Engineer: Which surface of the target does the binder cover?

Analyst: A largely hydrophobic patch of strands and adjoining loops on a glucosamine/galactosamine-6-phosphate isomerase domain-containing protein from Sar. The structures and binding changes here are all computed, and none is measured.

Engineer: The target sequence is: MKESNLPIDDNGLPVFDLALIGVGDDGHIGSLYPNREEVLEETKWVLPVDMKSPPSITLSLPVMKNSKKIVVAACGVSDKYPQGKSEGMRRAIVAAEETLQTFPAVGLRDVATWVMDKAAASKLGEEYN

The starting 80-residue minibinder is: GNYYEIEIIVIKGGRVEPYVSSSNSLESMAELLRRVLERMFRDSNVEIEARVHGDSVRVEIFDDDIPVFSKDLDFDDNNQ

In silico complex, binder last:
Amino acid sequence: MKESNLPIDDNGLPVFDLALIGVGDDGHIGSLYPNREEVLEETKWVLPVDMKSPPSITLSLPVMKNSKKIVVAACGVSDKYPQGKSEGMRRAIVAAEETLQTFPAVGLRDVATWVMDKAAASKLGEEYN
Amino acid sequence: GNYYEIEIIVIKGGRVEPYVSSSNSLESMAELLRRVLERMFRDSNVEIEARVHGDSVRVEIFDDDIPVFSKDLDFDDNNQ
């Protein structure tokens, strides 16, 4: 991807055409993990995350949210994990008690298009059947 | 410049809409994702491919046969 023509909005944030994001079982998105300060960042575009060796780099949540299309994908089809991401999707999409600190994926709840298989959607309630 | 290892692609104003397939296979997820992305980019003249690659789905977007986006989504990451 070339960065020379990247649009910047009036708040100084880049505008990407697509954010395609997975969700971890603990709710992390990118390298924005629960109970860490990175998920609370509101101004920087990218953040170093010192949780693995070597450290990773993540986009901040404001940048993810500023994207023109935001897609979160989750799949519950693993033979090892037949229920897969179903609890994670419940926590991300419908659980009112979760916060950015407890389950970072909630930060995308109202802005993302959520793409999931039937197993991953199984705990969302009747309105998603 | 500073190349990022984190992949994020950019469309603002996406809909909050669960999309549920009738199949649980990784191949069905790839097809579902392709269909959603084709709908989201319907006003663009791009080709979208999504296919299983190992334990991941590889998404690629082409503009006039030029790859402009590629990402592998791992659905089995982070068991804890």

How do they meet?

Analyst: The binder's helix rests on target L18, K69, V71 and V115. Its fifth strand covers target L20 and I21, and binder F75 lies against target A73 through C75. Each step makes swaps in the parent, the best binder so far.

Engineer: True or false: V to M at position 10, L to I at 26 and F to V at 41 would cost binding.

Analyst: True, predicted binding drops, so the parent stays. The variant has no reliable pose. Shrinking helix residue F41 may forfeit its packing on target L18 and K69, but the swaps cannot be judged separately.

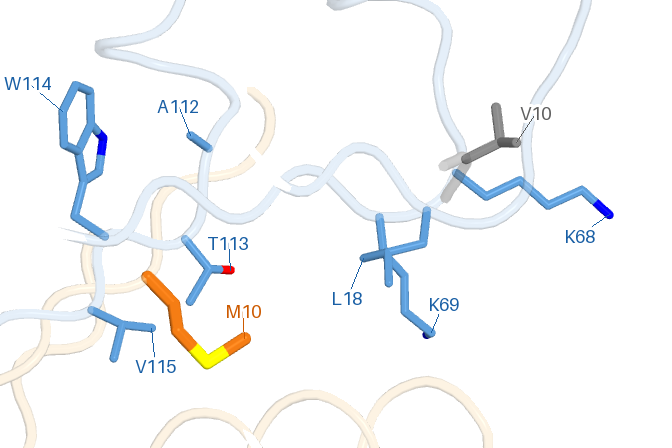
V to M at 10, laid onto the parent's pose near target T113 and V115, with old side chains gray, new ones orange and target residues blue. The close-ups each come from a single predicted structure, whose polar contacts are dashed; only those that persist from model to model count as bonds in the text.

Engineer: Suppose the first strand takes I to M at position 8 and I to V at 9. An upgrade?

Analyst: Yes, a large predicted upgrade, and the new parent. Neither position holds a steady contact before or after. The pose shifts, with binder N78 losing its packing on target H28 and binder D77 approaching the like-charged target D25. These contacts don't explain the gain.

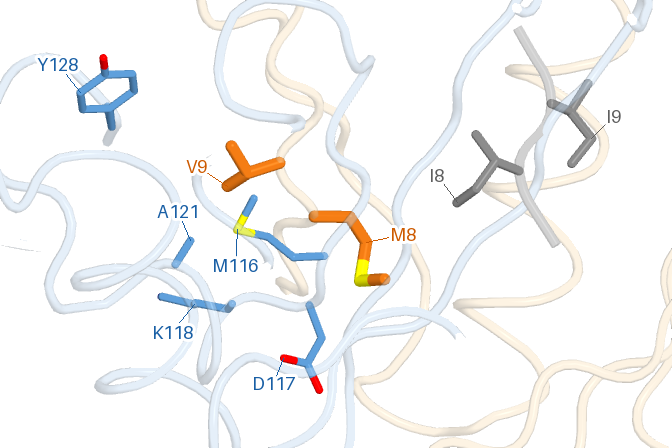
I to M at 8 and I to V at 9 near target M116 and K118, with the old binder laid onto the new pose.

Engineer: I need a binder at least as good as the parent. Does V to T at position 16 with M to I at 40 qualify?

Analyst: No, it is predicted to fall far short. On the helix, M40 reaches target K69 and V71, while the shorter, branched isoleucine keeps only K69. That may outweigh binder T16 settling on target Y128 and binder E7 forming a salt bridge with target K118.

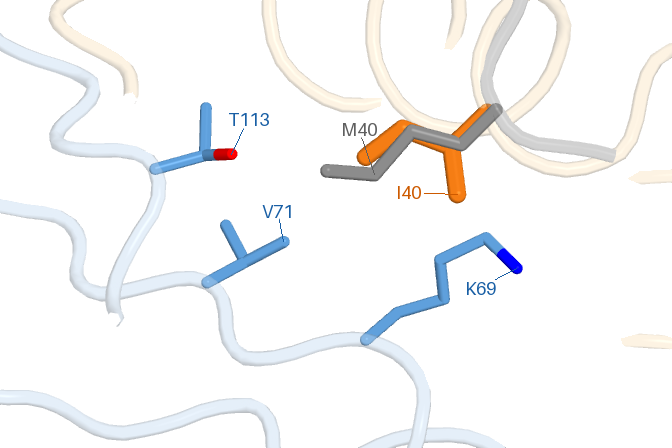
M to I at 40, with target K69, V71 and T113.

Engineer: True or false: E to L at position 7, V to Q at 9 and K to Y at 71 would weaken binding.

Analyst: True, the model has binding lost. On the fifth strand, tyrosine still packs on target L20 but lacks lysine's hydrogen bond to that backbone. Binder L7 also gives up a light touch on target K118, while position 9 stays out of steady contact. Either loss could contribute.

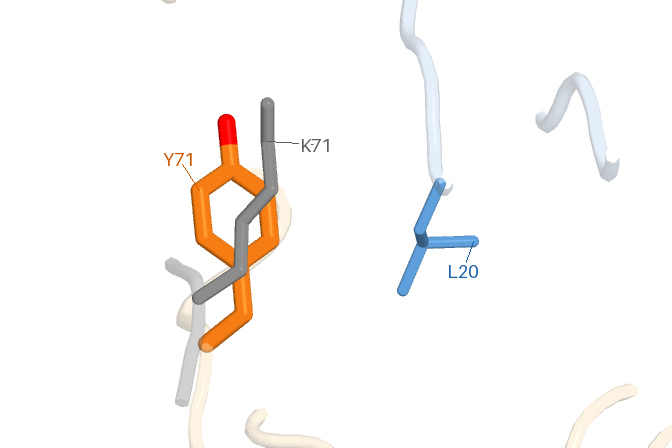
K to Y at 71, beside target L20.

Engineer: Would G to V at position 14, V to M at 36 and L to N at 73 be an upgrade?

Analyst: No, a large predicted downgrade, with no dependable pose. In the parent, V36 covers target V115 and L73 covers target L20 and I21. Polar asparagine plausibly suits that greasy patch poorly, though the other swaps may share the blame.

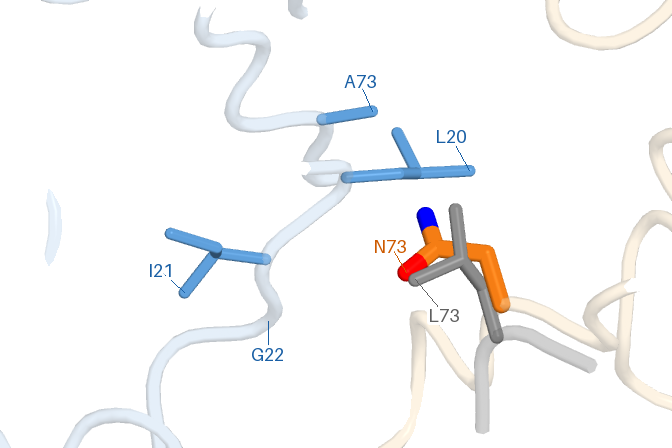
L to N at 73, with target L20, I21 and A73.

Engineer: Does E to L at position 7, F to V at 69 and F to W at 75 clear the parent's bar?

Analyst: No, it misses by a wide predicted margin. Binder F69 packs on target L18 and L20, which the smaller valine doesn't reach, and binder L73 loses L20 too. Uncovering these leucines probably hurts. Binder W75 keeps the old packing, trading a hydrogen bond with target K85 for one to target A73's backbone.

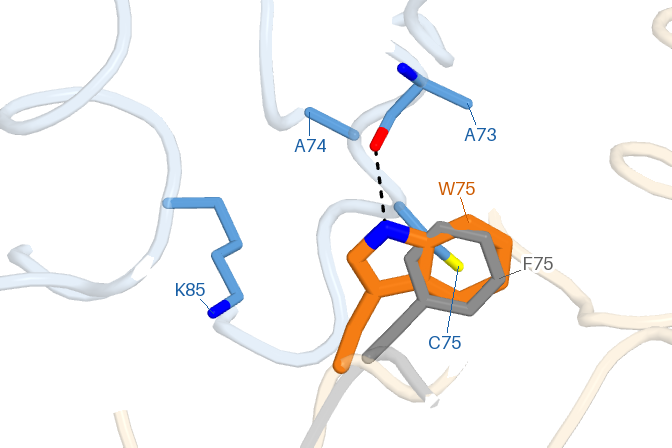
F to W at 75, with target A73, A74, C75 and K85.

Engineer: True or false: P to R at position 18 and S to R at 25 would cost binding.

Analyst: False, predicted binding rises, and this becomes the parent. Neither old residue has a steady contact. From the second strand, R18 now hydrogen-bonds to the backbone of target Y128 and N129, while R25 on the helix forms salt bridges with target D79 and D117. The pose shifts, and binder E7 pairs with target K118. Long, positive side chains seem to suit this polar rim.

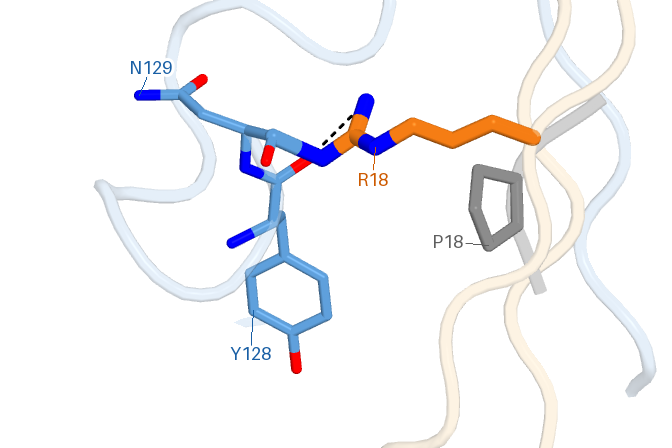
P to R at 18, with target Y128 and N129.

Engineer: Suppose we swap L to S at position 73 and N to W at 79. Is that an improvement?

Analyst: No, a steep computed decline. Small, polar S73 lets go of target L20 and I21, and binder K71 loses L20 as well. W79 reaches over from the loop onto both target residues, apparently without compensating. As with asparagine, a polar residue at 73 accompanies a large loss.

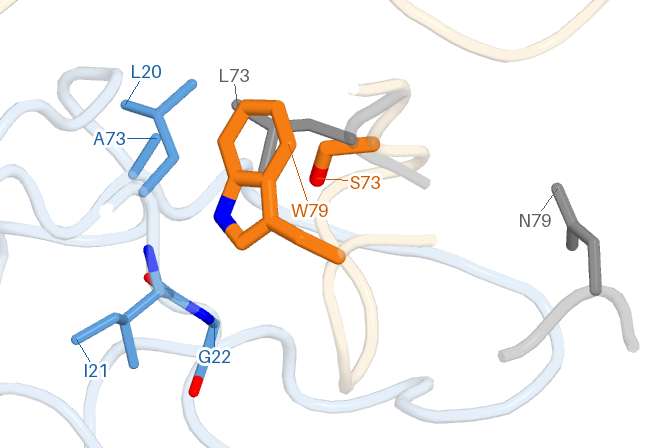
L to S at 73 and N to W at 79 near target L20 and I21, with the old binder laid onto the new pose.

Engineer: Is K to V at position 12, M to Q at 29 and D to N at 55 at least as good as the parent?

Analyst: No, it is predicted to be far weaker, and its pose is uncertain. The parent's M29 nestles against target A73, C75, V115 and M116, a nonpolar site likely to disfavor glutamine's amide. Valine also cannot reproduce binder K12's side-chain hydrogen bond to target V111's backbone.

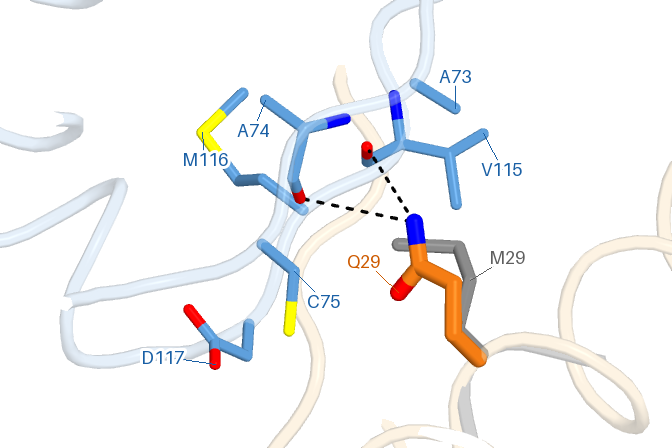
M to Q at 29, with target A73, C75, V115 and M116.

Engineer: True or false: V to Y at position 9, K to W at 12 and D to E at 76 would sacrifice binding.

Analyst: False, predicted binding is retained, though the parent stays. Like V9 in this parent, Y9 pairs backbone to backbone with target M116, a bond needing no particular side chain. It adds packing on target K118, but binder W12 loses the bond to target V111. Gains and losses may cancel.

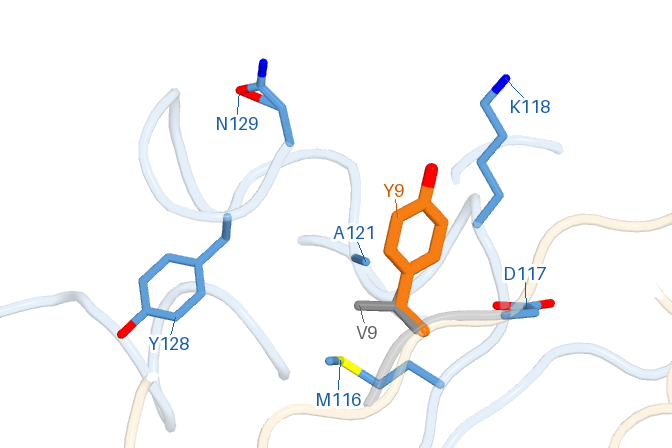
V to Y at 9, with target M116, K118 and A121.

Engineer: Would L to I at position 33, D to S at 77 and N to Q at 78 be an upgrade?

Analyst: No, the model gives a large downgrade. On the helix, L33 packs on target A73 and V115, while isoleucine holds neither, and binder M29 loses A73 too. Side-chain shape may matter here, although the loop swaps also shed contacts with target Y81 and K85.

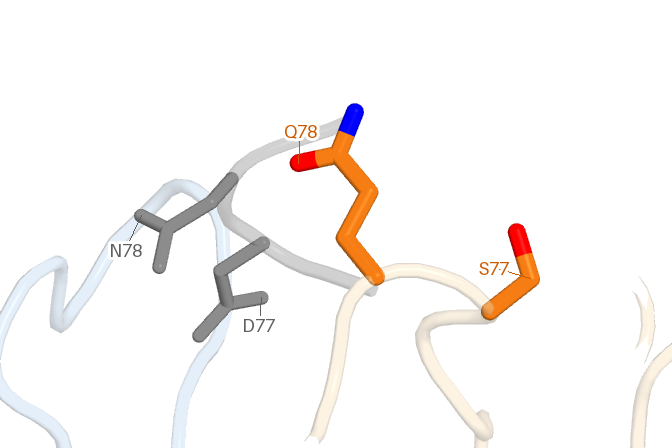
D to S at 77 and N to Q at 78, with the old binder laid onto the new pose and no target residue near enough to draw.

Engineer: Does D to P at position 76 with D to N at 77 meet the bar?

Analyst: Yes, it matches the parent in prediction, without replacing it. Position 76 stays out of steady contact, while binder N77 exchanges a brush with target K85 for packing on target Y81. This stretch of loop appears tolerant.

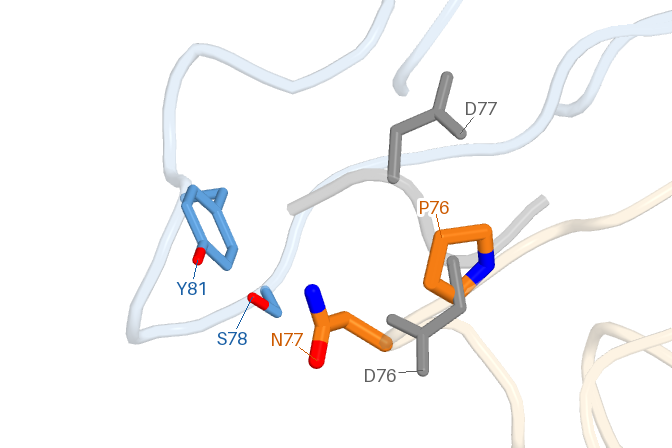
D to P at 76 and D to N at 77 near target S78 and Y81, with the old binder laid onto the new pose.

Engineer: True or false: K to R at position 12, R to E at 25 and L to F at 37 would cost binding.

Analyst: True, much of the predicted binding is lost. Binder E25 replaces the salt bridges to target D79 and D117 with a negative charge beside D117, the likeliest cause. Binder R12 also drops the bond to target V111, and F37's broader packing on target L18, L20 and V71 doesn't rescue the set.

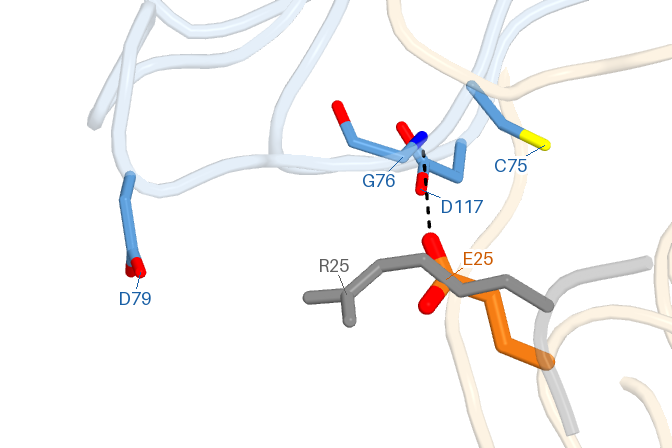
R to E at 25, with target D79 and D117.

Engineer: Suppose we take R to S at position 58, D to K at 63 and N to D at 78. An upgrade?

Analyst: Yes, a predicted upgrade, and it is carried forward. Positions 58 and 63, on the fourth strand, have no steady contacts either way. Binder D78 only grazes target Y81, where N78 packs, while binder D77 takes up that packing and binder Q80 meets target D25. No clear cause emerges.

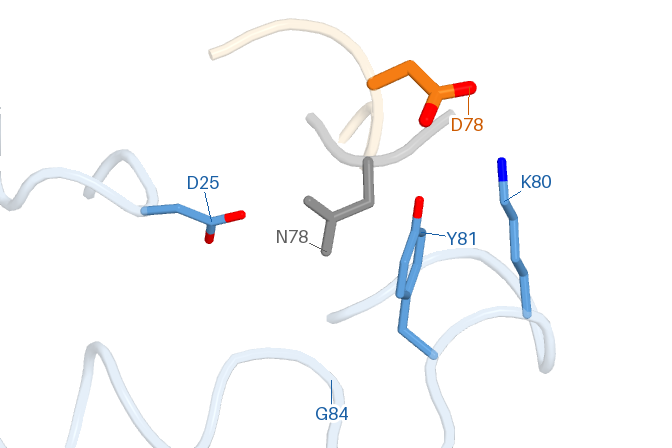
N to D at 78, with target D25, K80 and Y81.

Engineer: Does I to V at position 6, L to V at 32 and E to T at 60 clear the bar?

Analyst: Yes, it surpasses it in the model and becomes the parent. Helix position 32 packs on target V115 before and after, so a smaller hydrophobe seems sufficient. The other two make no steady contact, and binder M29 loses target M116, leaving the gain unexplained.

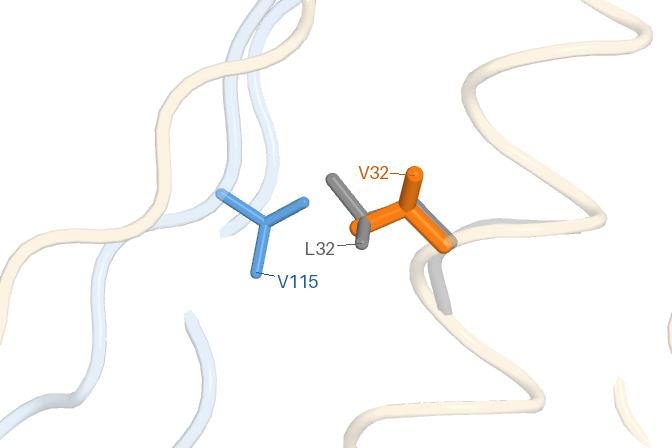
L to V at 32, beside target V115.

Engineer: True or false: S to Y at position 22 and K to R at 71 would reduce binding.

Analyst: False, computed binding holds level, and the parent stays. Loop position 22 remains off the interface. Binder R71 keeps lysine's packing on target L20 and adds a hydrogen bond to its backbone, with no evident benefit.

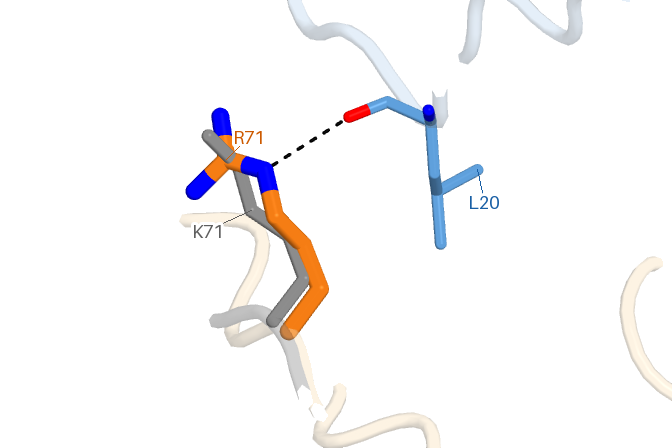
K to R at 71, beside target L20.

Engineer: Would S to A at position 28, F to Y at 41 and D to S at 55 be an upgrade?

Analyst: Yes, a predicted upgrade, and all are kept. Binder Y41 retains target K69 but loses target D17 and L18, and binder S55 loosens the contact with target V77. Position 28 has no steady contact either way. Alanine may stabilize the helix, but the contacts don't account for the gain.

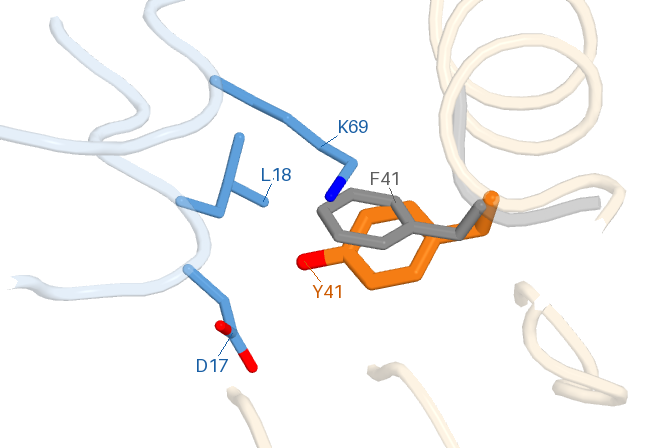
F to Y at 41, with target D17, L18 and K69.

Engineer: Which design comes out best overall?

Analyst: That one, with a confidently modelled interface and far better predicted binding than the start. Its sequence is: GNYYEVEMVVIKGGRVERYVSSSNRLEAMAEVLRRVLERMYRDSNVEIEARVHGSSVSVTIFKDDIPVFSKDLDFDDDNQ

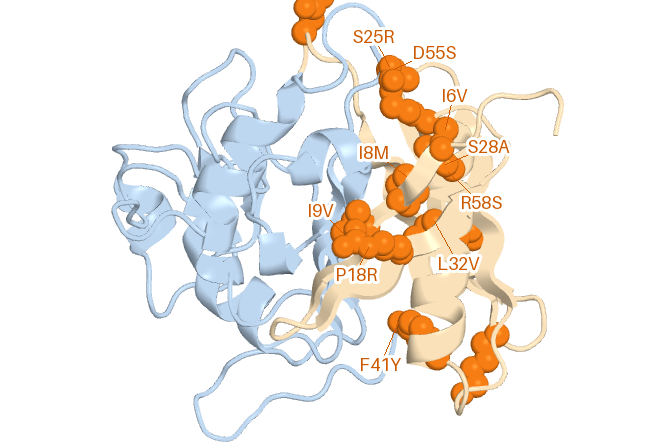
The final complex, with the target pale blue, the binder pale orange and side chains changed from the start as orange spheres.

Engineer: So what does this target want?

Analyst: The predictions favor a hydrophobic center. Binder M29, V32 and L33 cover target V115, L37 and M40 reach target L18 and V71, F69 and L73 cover target L20, and F75 rests on target A73 through C75. Alongside, binder E7, V9 and I11 pair their backbones with target K118, M116 and W114.

At the rim, they favor arginine at 18 for the target's terminal backbone, arginine at 25 near target D79, glutamate at 7 for target K118, and an aromatic at 41 against target K69. They disfavor polar residues at 29 and 73, negative charge at 25, isoleucine at 33 or 40, and valine at 41 or 69. Every step combines swaps, so these preferences remain inferences.